Engineer: The target is a DUF2794 domain-containing protein from Rhodobacterales: MTFTQLHQPFPEQVSFHRTELSVIMSLYGRMVAAGEWRDYGISSLRDFAVFSIFKRTAENPIYKIEKRPKLRMKQGQYALVGIDGQVLKRGNDLKSVLRVLERKLIRIVD

The starting binder is a nanobody: DVQLQASGGGSVQAGGSLRLSCVASQNVSDFFLVGWYRQVPGSQRERVALIAVDVINYAGSVEGRFTISRDNAKNSIYLQMNNLKPEDSAVYYCRAALTGDYWGQGTQVTVSS

The two are predicted to dock like this:
Amino acid sequence: MTFTQLHQPFPEQVSFHRTELSVIMSLYGRMVAAGEWRDYGISSLRDFAVFSIFKRTAENPIYKIEKRPKLRMKQGQYALVGIDGQVLKRGNDLKSVLRVLERKLIRIVD
Amino acid sequence: DVQLQASGGGSVQAGGSLRLSCVASQNVSDFFLVGWYRQVPGSQRERVALIAVDVINYAGSVEGRFTISRDNAKNSIYLQMNNLKPEDSAVYYCRAALTGDYWGQGTQVTVSS
């Protein structure tokens, strides 16, 4: 049988809020339309949530958007992570963290 | 928890049409992404069509032939497939994203020459 993700104890997982996913998915849809991204994944884990972006389905992600609430009072709860695991941007304003990716979209479209 | 049930697959001759349906356990207007994916055994699953917020996108191989839509009154997501080709044969999966990522169990489409 194919799917093996176990139901974790409710509500101890970190997940993206609806407003966060709306921002992420709007960017995702625009990047797919521009031909840049092929697929995504969403995972909710004990200490963080992650939105993974793939150039090819079922390969290593080229970007990860992470939410780690325990870092909110430090360097920020949101991070954009590159293919090699490097944190490209961190902060508490999700749109600001994702601005690097939106600059790529602007160059492609106008 | 969101449940998705896909149906409408079957066998059809090349040039024919099929309409796939995916019924959701909650209002489909709440999903930030709905989509259809397909997989041939031994290959990776590929995107066929999606609606992500206000963007609709199709794979190049199906553009102009397939149409994704949703019907909020019936909690359903559709894929209208026209002018089918043998290379469209695959298991088709519906997908929805809300706070999590949910998949239907798939429906087989087989297109004969």
């Amino acid at each position: 049988m194919t799917f093996t993700q176990l139901h974790q104890p409710f509500p101890e997982q970190v997940s993206f809020h609806r407003t966060e996913l709306s921002v992420i998915m709007s960017l995702y849809g625009r990047m797919v339309a521009a031909g840049e991204w092929r697929d995504y994944g969403i995972s909710s884990l004990r200490d963080f949530a992650v939105f993974s972006i793939f150039k090819r389905t079922a390969e290593n992600p080229i970007y990860k958007i992470e939410k780690r609430p325990k870092l909110r009072m430090k360097q920020g709860q949101y991070a954009l992570v590159g293919i090699d695991g490097q944190v490209l941007k961190r902060g508490n304003d999700l749109k600001s963290v994702l601005r690097v990716l939106e600059r790529k979209l602007i160059r492609i479209v106008d | 928890d969101v449940q998705l049930q896909a149906s409408g697959g079957g066998s059809v001759q090349a040039g024919g049409s099929l309409r796939l349906s995916c019924v959701a356990s909650q209002n489909v207007s709440d999903f930030f992404l709905v989509g259809w994916y397909r997989q041939v055994p031994g290959s990776q699953r590929e995107r066929v069509a999606l609606i992500a917020v206000d963007v609709i996108n199709y794979a190049g191989s199906v553009e102009g032939r397939f149409t994704i839509s949703r019907d909020n009154a019936k909690n359903s997501i559709y894929l209208q497939m026209n002018n089918l080709k043998p290379e469209d044969s695959a298991v088709y999966y519906c997908r929805a994203a809300l706070t999590g990522d949910y998949w239907g169990q798939g429906t087989q489409v087989t297109v004969s020459s």

Where do they meet?

Analyst: The site spans the target's helical face from R18 to A33 and the neighbouring strands, including R38 to I42. All three of the binder's CDR loops and some framework residues contribute. Numbering is sequential along each chain, with no antibody scheme. Every structure and effect on binding here is a computed prediction, not a measurement.

Engineer: The first design combines R95M and T99W in CDR3. R95 forms a salt bridge with target D39 and both hydrogen-bonds to and packs against Y40. T99 grazes target F16, L21 and I42. What happens?

Analyst: The predicted effect is strongly negative, with no reliable pose. Methionine cannot keep the salt bridge, and tryptophan may be too bulky, but either could be responsible.

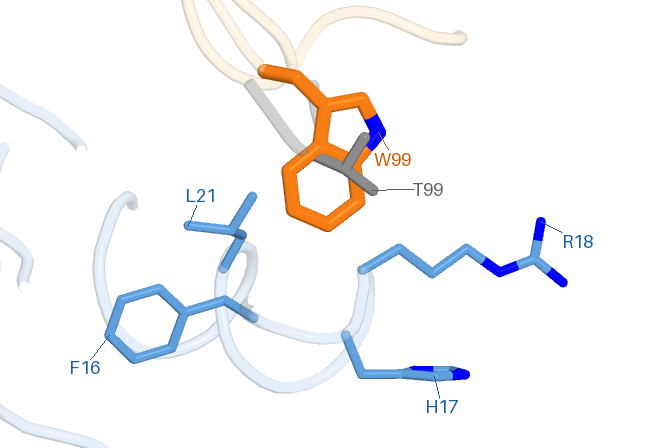
T99W near target F16, H17, R18 and L21, with the old side chain gray, the new one orange and target residues blue. In every panel, a dashed line is a polar contact in that particular model; a bond that most other predictions lack is treated as absent in the text.

Engineer: Back on the starting design, what about D101L? This CDR3 aspartate hydrogen-bonds to target Y40 and lies against Y40 and I42.

Analyst: Its predicted effect is negative, and the binder has no dependable placement. Leucine may give up the hydrogen bond without fitting well enough to compensate.

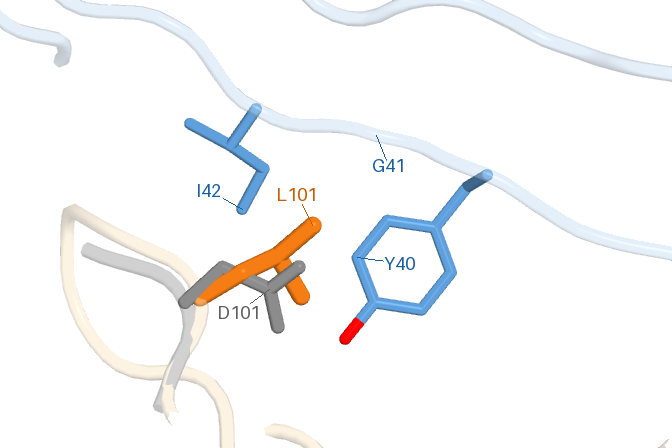
D101L, overlaid on the earlier pose, with target Y40, G41 and I42.

Engineer: In CDR2, N57 rests on target V32. How does N57H fare?

Analyst: The predicted effect is positive, making this the best design so far. Histidine reaches both target V32 and A33, although binder Q44 loses contact with target A58. The ring probably covers this hydrophobic patch more fully.

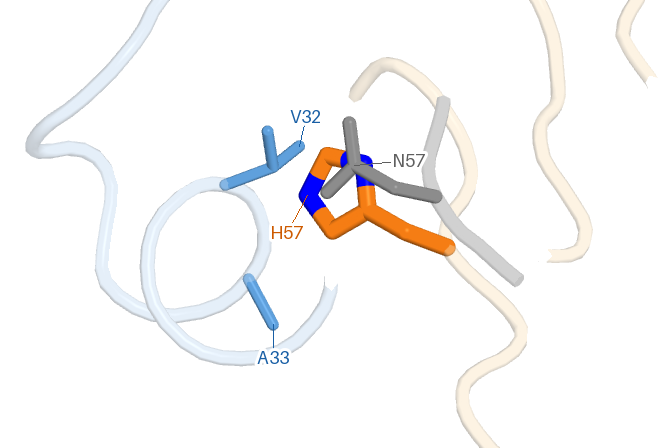
N57H with target V32 and A33.

Engineer: Next come F32L in CDR1 and L98F in CDR3. F32 sits against target R18, L21, S22 and M25, while L98 just brushes L21.

Analyst: Together they have a positive predicted effect, and both are carried forward. L32 keeps the same partners, F98 lightly touches target R18 and L21, and the binder's D30 backbone gains a hydrogen bond to R18. The loops may sit better on the helix, though this design cannot divide the credit.

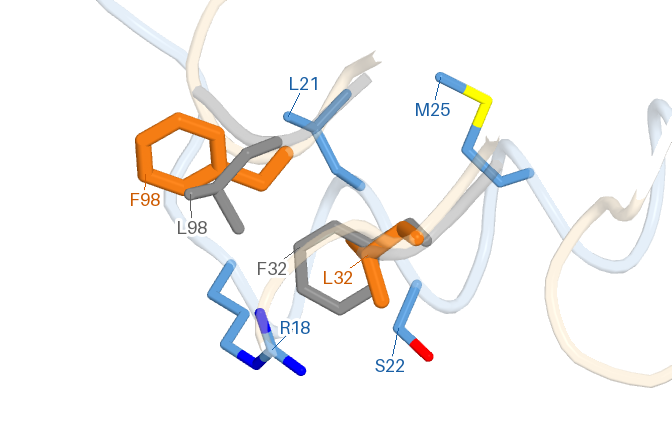
F32L and L98F with target R18, L21, S22 and M25.

Engineer: What about D30Y with D54F? Besides that CDR1 backbone bond from D30, there is only a faint contact between D54, in CDR2, and target S26.

Analyst: The predicted effect is strongly negative, and no convincing pose emerges. Two aromatic rings may crowd these polar spots, or the lost negative charges may matter near the target's arginines.

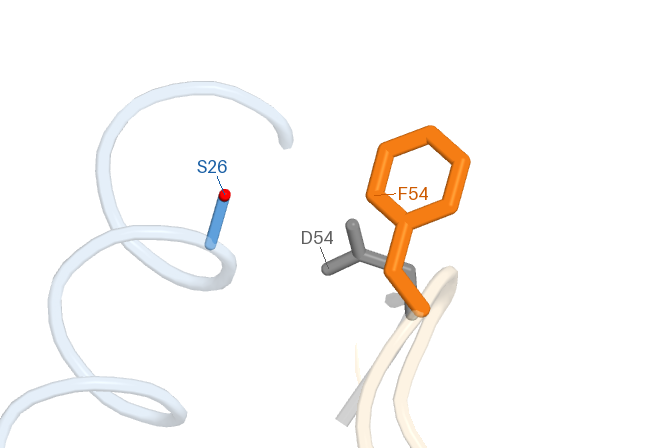
D54F, overlaid on the earlier pose, with target S26.

Engineer: V55, in CDR2, lies against target G29 and R30. What does V55S do?

Analyst: It has a large negative predicted effect and leaves the pose uncertain. Glycine exposes the helix surface, which valine can cover. Serine is probably too small and polar for that job.

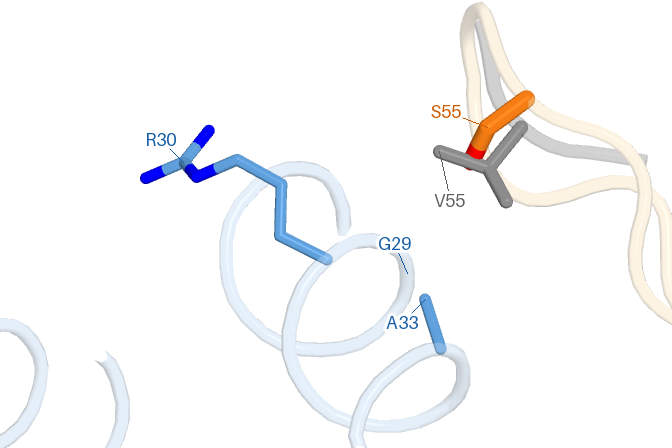
V55S with target G29, R30 and A33.

Engineer: And L50H, where a CDR2 leucine contacts target V32?

Analyst: The predicted effect is sharply negative, without a trustworthy pose. Histidine suits binder position 57 beside the same valine, but position 50 may be more enclosed and less tolerant of a polar ring.

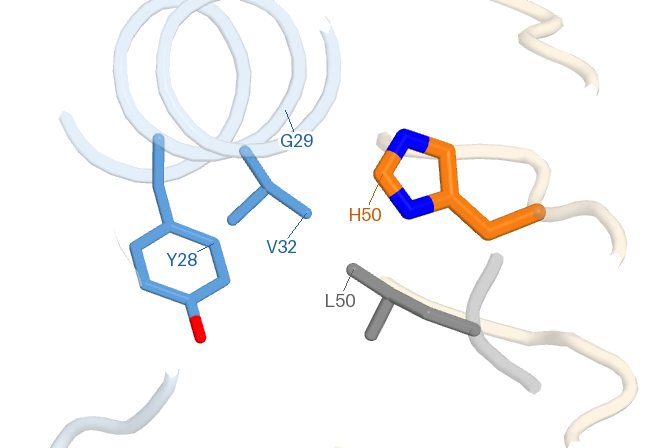
L50H with target Y28, G29 and V32.

Engineer: Suppose L32F is paired with F98P. L32 contacts target R18, L21, S22 and M25, and F98 skims R18 and L21.

Analyst: For this pair the predicted effect is negative. F32 keeps only R18 and S22, and P98 grazes L21. Binder D30 trades its backbone bond to target R18 for a salt bridge. Poorer coverage of the hydrophobic L21 and M25 may explain it, though proline could also distort CDR3.

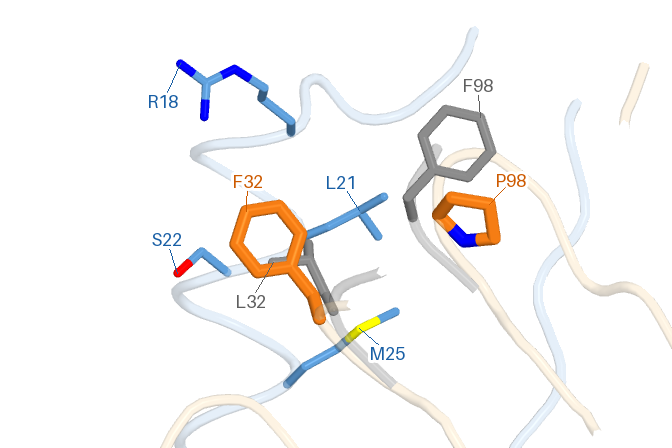
L32F and F98P with target R18, L21, S22 and M25.

Engineer: Now R95E and A97W, both in CDR3. R95 engages target D39 and Y40, while A97 is only just in reach of M25 and Y40.

Analyst: The predicted effect is negative. W97 spreads over target L21, M25, Y40 and I42, but E95 makes no lasting contact. Other contacts shift, with binder L33 losing target Y28 and Y40. Repulsion between glutamate and D39 is plausible, as is tryptophan displacing its neighbours.

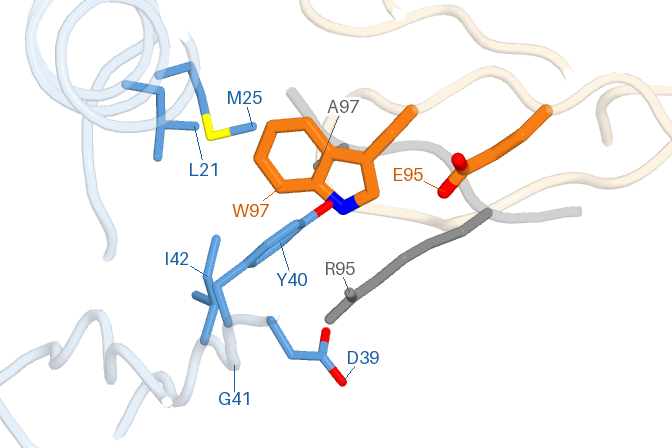
A97W and R95E with target L21, M25, D39, Y40, G41 and I42.

Engineer: In the best design so far, D101 hydrogen-bonds to and leans on target Y40. What comes of D101M?

Analyst: A positive predicted effect, so M101 is kept. It packs against target Y40 and G41. Binder R95 loses one hydrogen bond to Y40, but binder L33 reaches target F51, and the binder's S29 backbone and D54 bond to target R18 and S26, respectively. Since leucine fared worse on the starting design, hydrophobicity alone seems insufficient. The flexible, unbranched methionine may lie better along the strand.

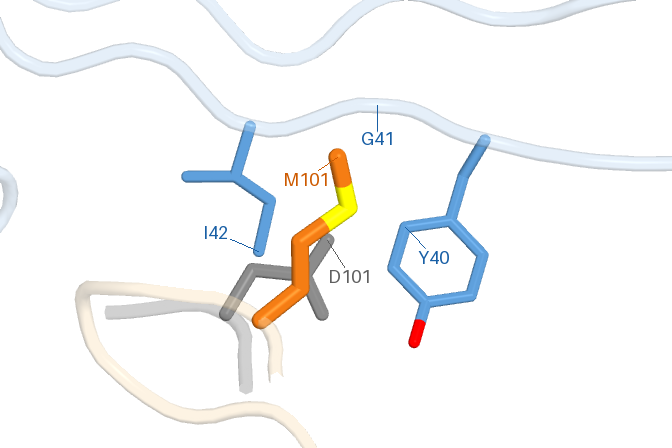
D101M with target Y40, G41 and I42.

Engineer: What if H57N restores asparagine where histidine covers target V32 and A33?

Analyst: The predicted effect is negative. N57 touches target A33 and hydrogen-bonds to the G29 backbone, but leaves V32. Binder R47 and R95 lose their bonds to the backbone of target R38 and Y40, although binder Q44 and R45 gain bonds to R38. Covering both hydrophobic residues appears more useful than the new bonds.

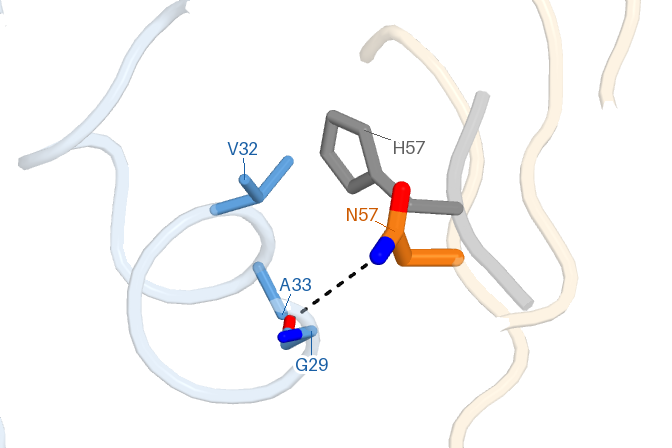
H57N with target G29, V32 and A33.

Engineer: Take L32D, at the leucine that meets target R18, L21, S22 and M25.

Analyst: Here the predicted effect is strongly negative, and no reliable pose remains. Aspartate might pair with R18, but placing a charge against L21 and M25 is probably costly.

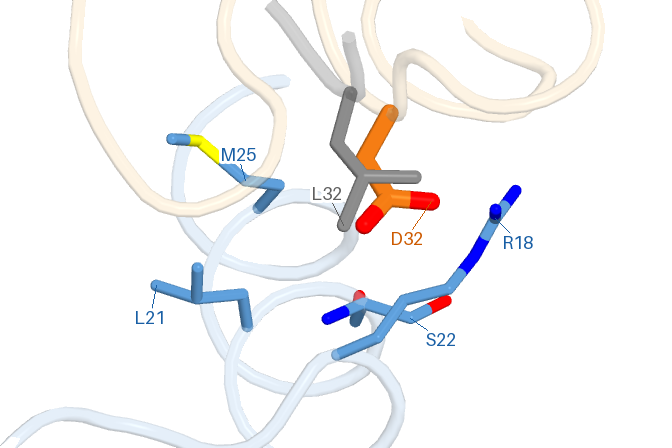
L32D with target R18, L21, S22 and M25.

Engineer: And L32F by itself, against those same partners?

Analyst: That has a large negative predicted effect. F32 retains target R18, L21 and M25 but loses S22. Binder L33 leaves target Y40 and F51, and binder D30 loses its bond to R18. The larger ring seems to push CDR1 out of place. This isolates a preference for leucine, at least in the best design so far.

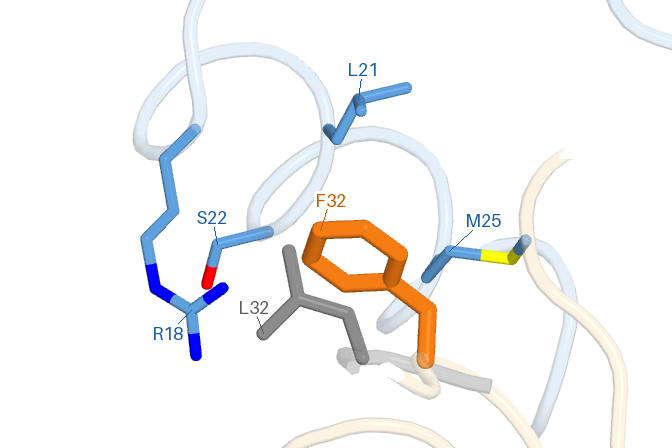
L32F with target R18, L21, S22 and M25.

Engineer: How about D30E with F98H? The D30 backbone bonds to target R18, and F98 now rests on R18 and L21.

Analyst: The predicted effect is roughly neutral, so neither is adopted. E30 keeps the bond, which needs no particular side chain, while H98 only brushes target L21, M25 and I42. Both positions may tolerate similar residues, unless the effects cancel.

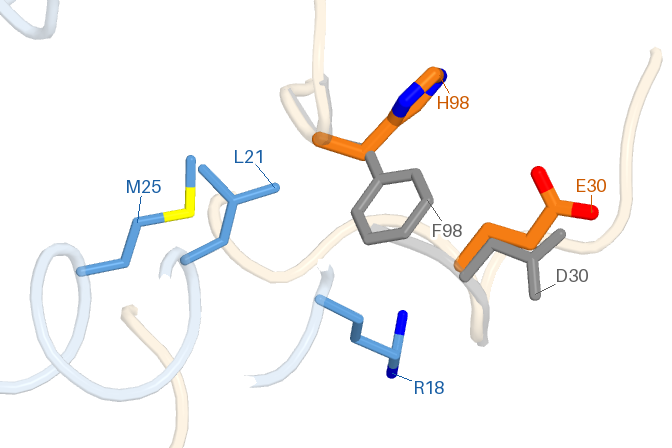
F98H and D30E with target R18, L21 and M25.

Engineer: V53, in CDR2, lies against target M25 and S26. What does V53T change?

Analyst: The predicted effect is strongly negative. T53 keeps only M25, binder D54 loses its bond to target S26, and binder L33 loses F51. Threonine is close to valine in shape, so the likely cause is a hydroxyl where a methyl group is favored.

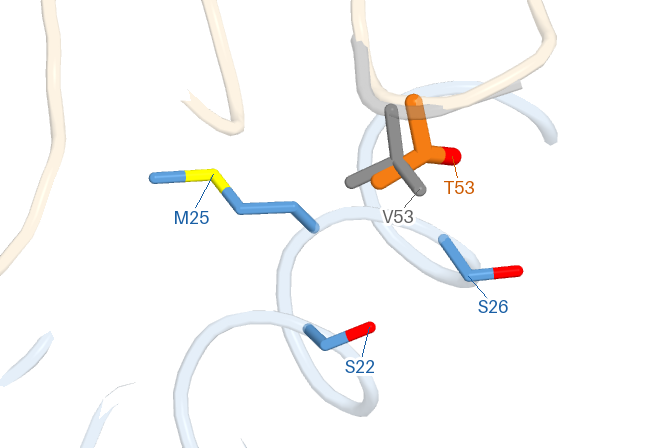
V53T with target S22, M25 and S26.

Engineer: A97 now sits against target Y40. What about A97T?

Analyst: Its predicted effect is negative, even though T97 adds a contact with target M25 and a hydrogen bond to Y40. Binder L33 again loses target F51. As may be true with tryptophan, extra bulk here could disturb the neighbouring packing.

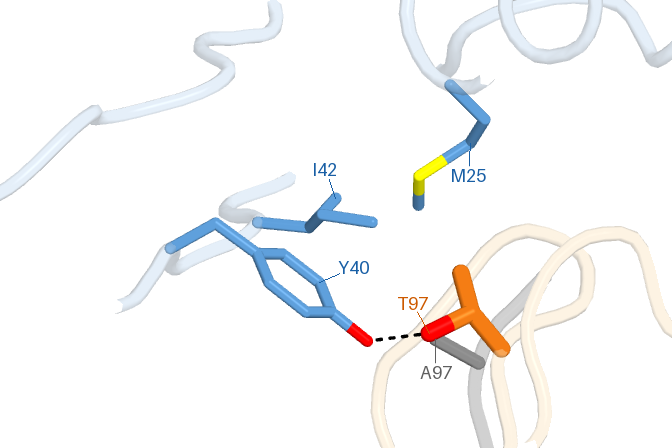
A97T with target M25, Y40 and I42.

Engineer: L33 itself, in CDR1, touches target M25, Y28, Y40 and F51. How does L33F fare?

Analyst: The predicted effect is heavily negative. F33 retains just M25 and Y40, binder L32 loses M25, and binder S29 and D54 lose their hydrogen bonds to the helix. The ring is probably too large for this hollow between helix and strands.

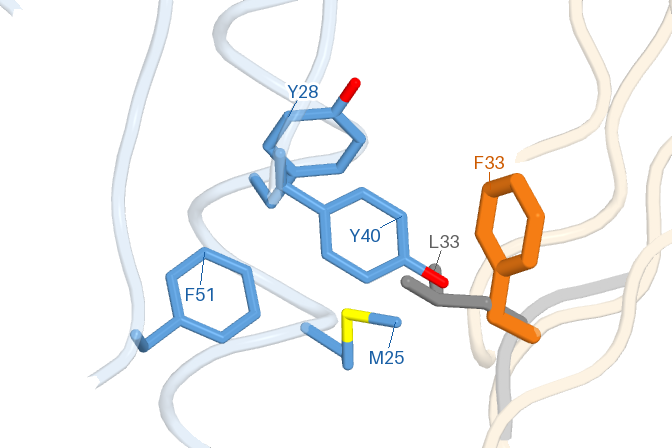
L33F with target M25, Y28, Y40 and F51.

Engineer: And L32V, shortening the side chain that spans target R18, L21, S22 and M25?

Analyst: A large negative effect is predicted. V32 on the binder no longer reaches R18. Binder L33 also loses target F51, and binder L50 loses target V32. With phenylalanine and aspartate also disfavored, this spot seems to need both leucine's size and its nonpolar character.

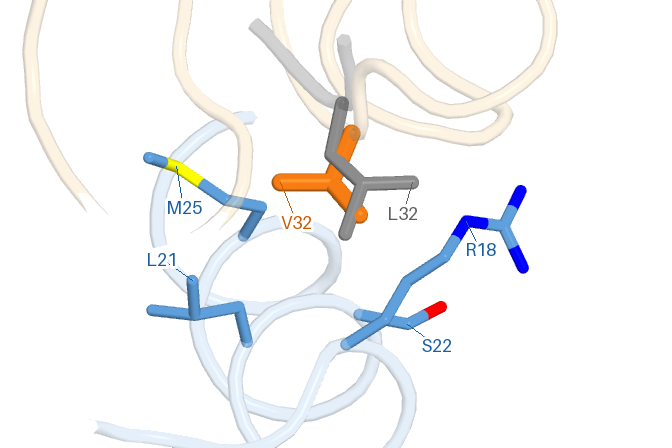
L32V with target R18, L21, S22 and M25.

Engineer: Which design is best overall?

Analyst: The one carrying F32L, N57H, L98F and D101M. Its modelled interface is confident, and its predicted binding is far better than the starting design's. Its sequence is: DVQLQASGGGSVQAGGSLRLSCVASQNVSDFLLVGWYRQVPGSQRERVALIAVDVIHYAGSVEGRFTISRDNAKNSIYLQMNNLKPEDSAVYYCRAAFTGMYWGQGTQVTVSS

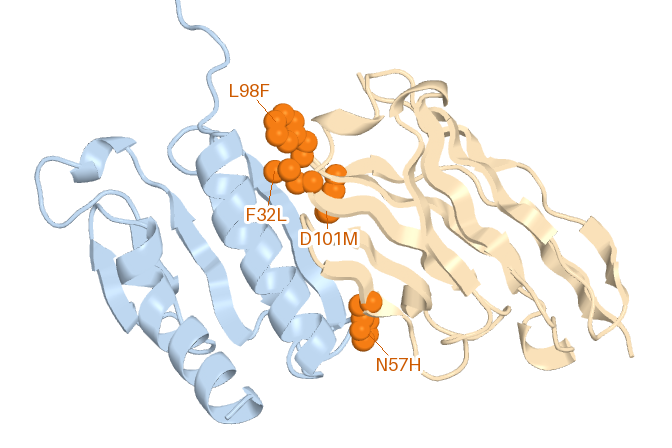
The final complex, with the target pale blue, the binder pale orange and the changed side chains as orange spheres.

Engineer: So what does this target want from a binder?

Analyst: The predictions favor closely fitted aliphatic side chains along the target's helix: binder L32 over L21 and M25, L33 among M25, Y28, Y40 and F51, V53 at M25 and S26, V55 over G29, and L50 at Y28 and V32. Histidine at binder position 57 covers target V32 and A33.

Along the target's strand, they favor a small residue at binder position 97 and a flexible methionine at 101. Arginine at 95 pairs with target D39 and looks worth keeping, though it is only ever replaced alongside another mutation. Binder positions 30 and 98 appear to accept conservative changes.

The changes to avoid are polar residues at binder positions 32, 50, 53 and 55, phenylalanine at 32 or 33, valine at 32, and extra bulk at 97, even when it brings a new hydrogen bond.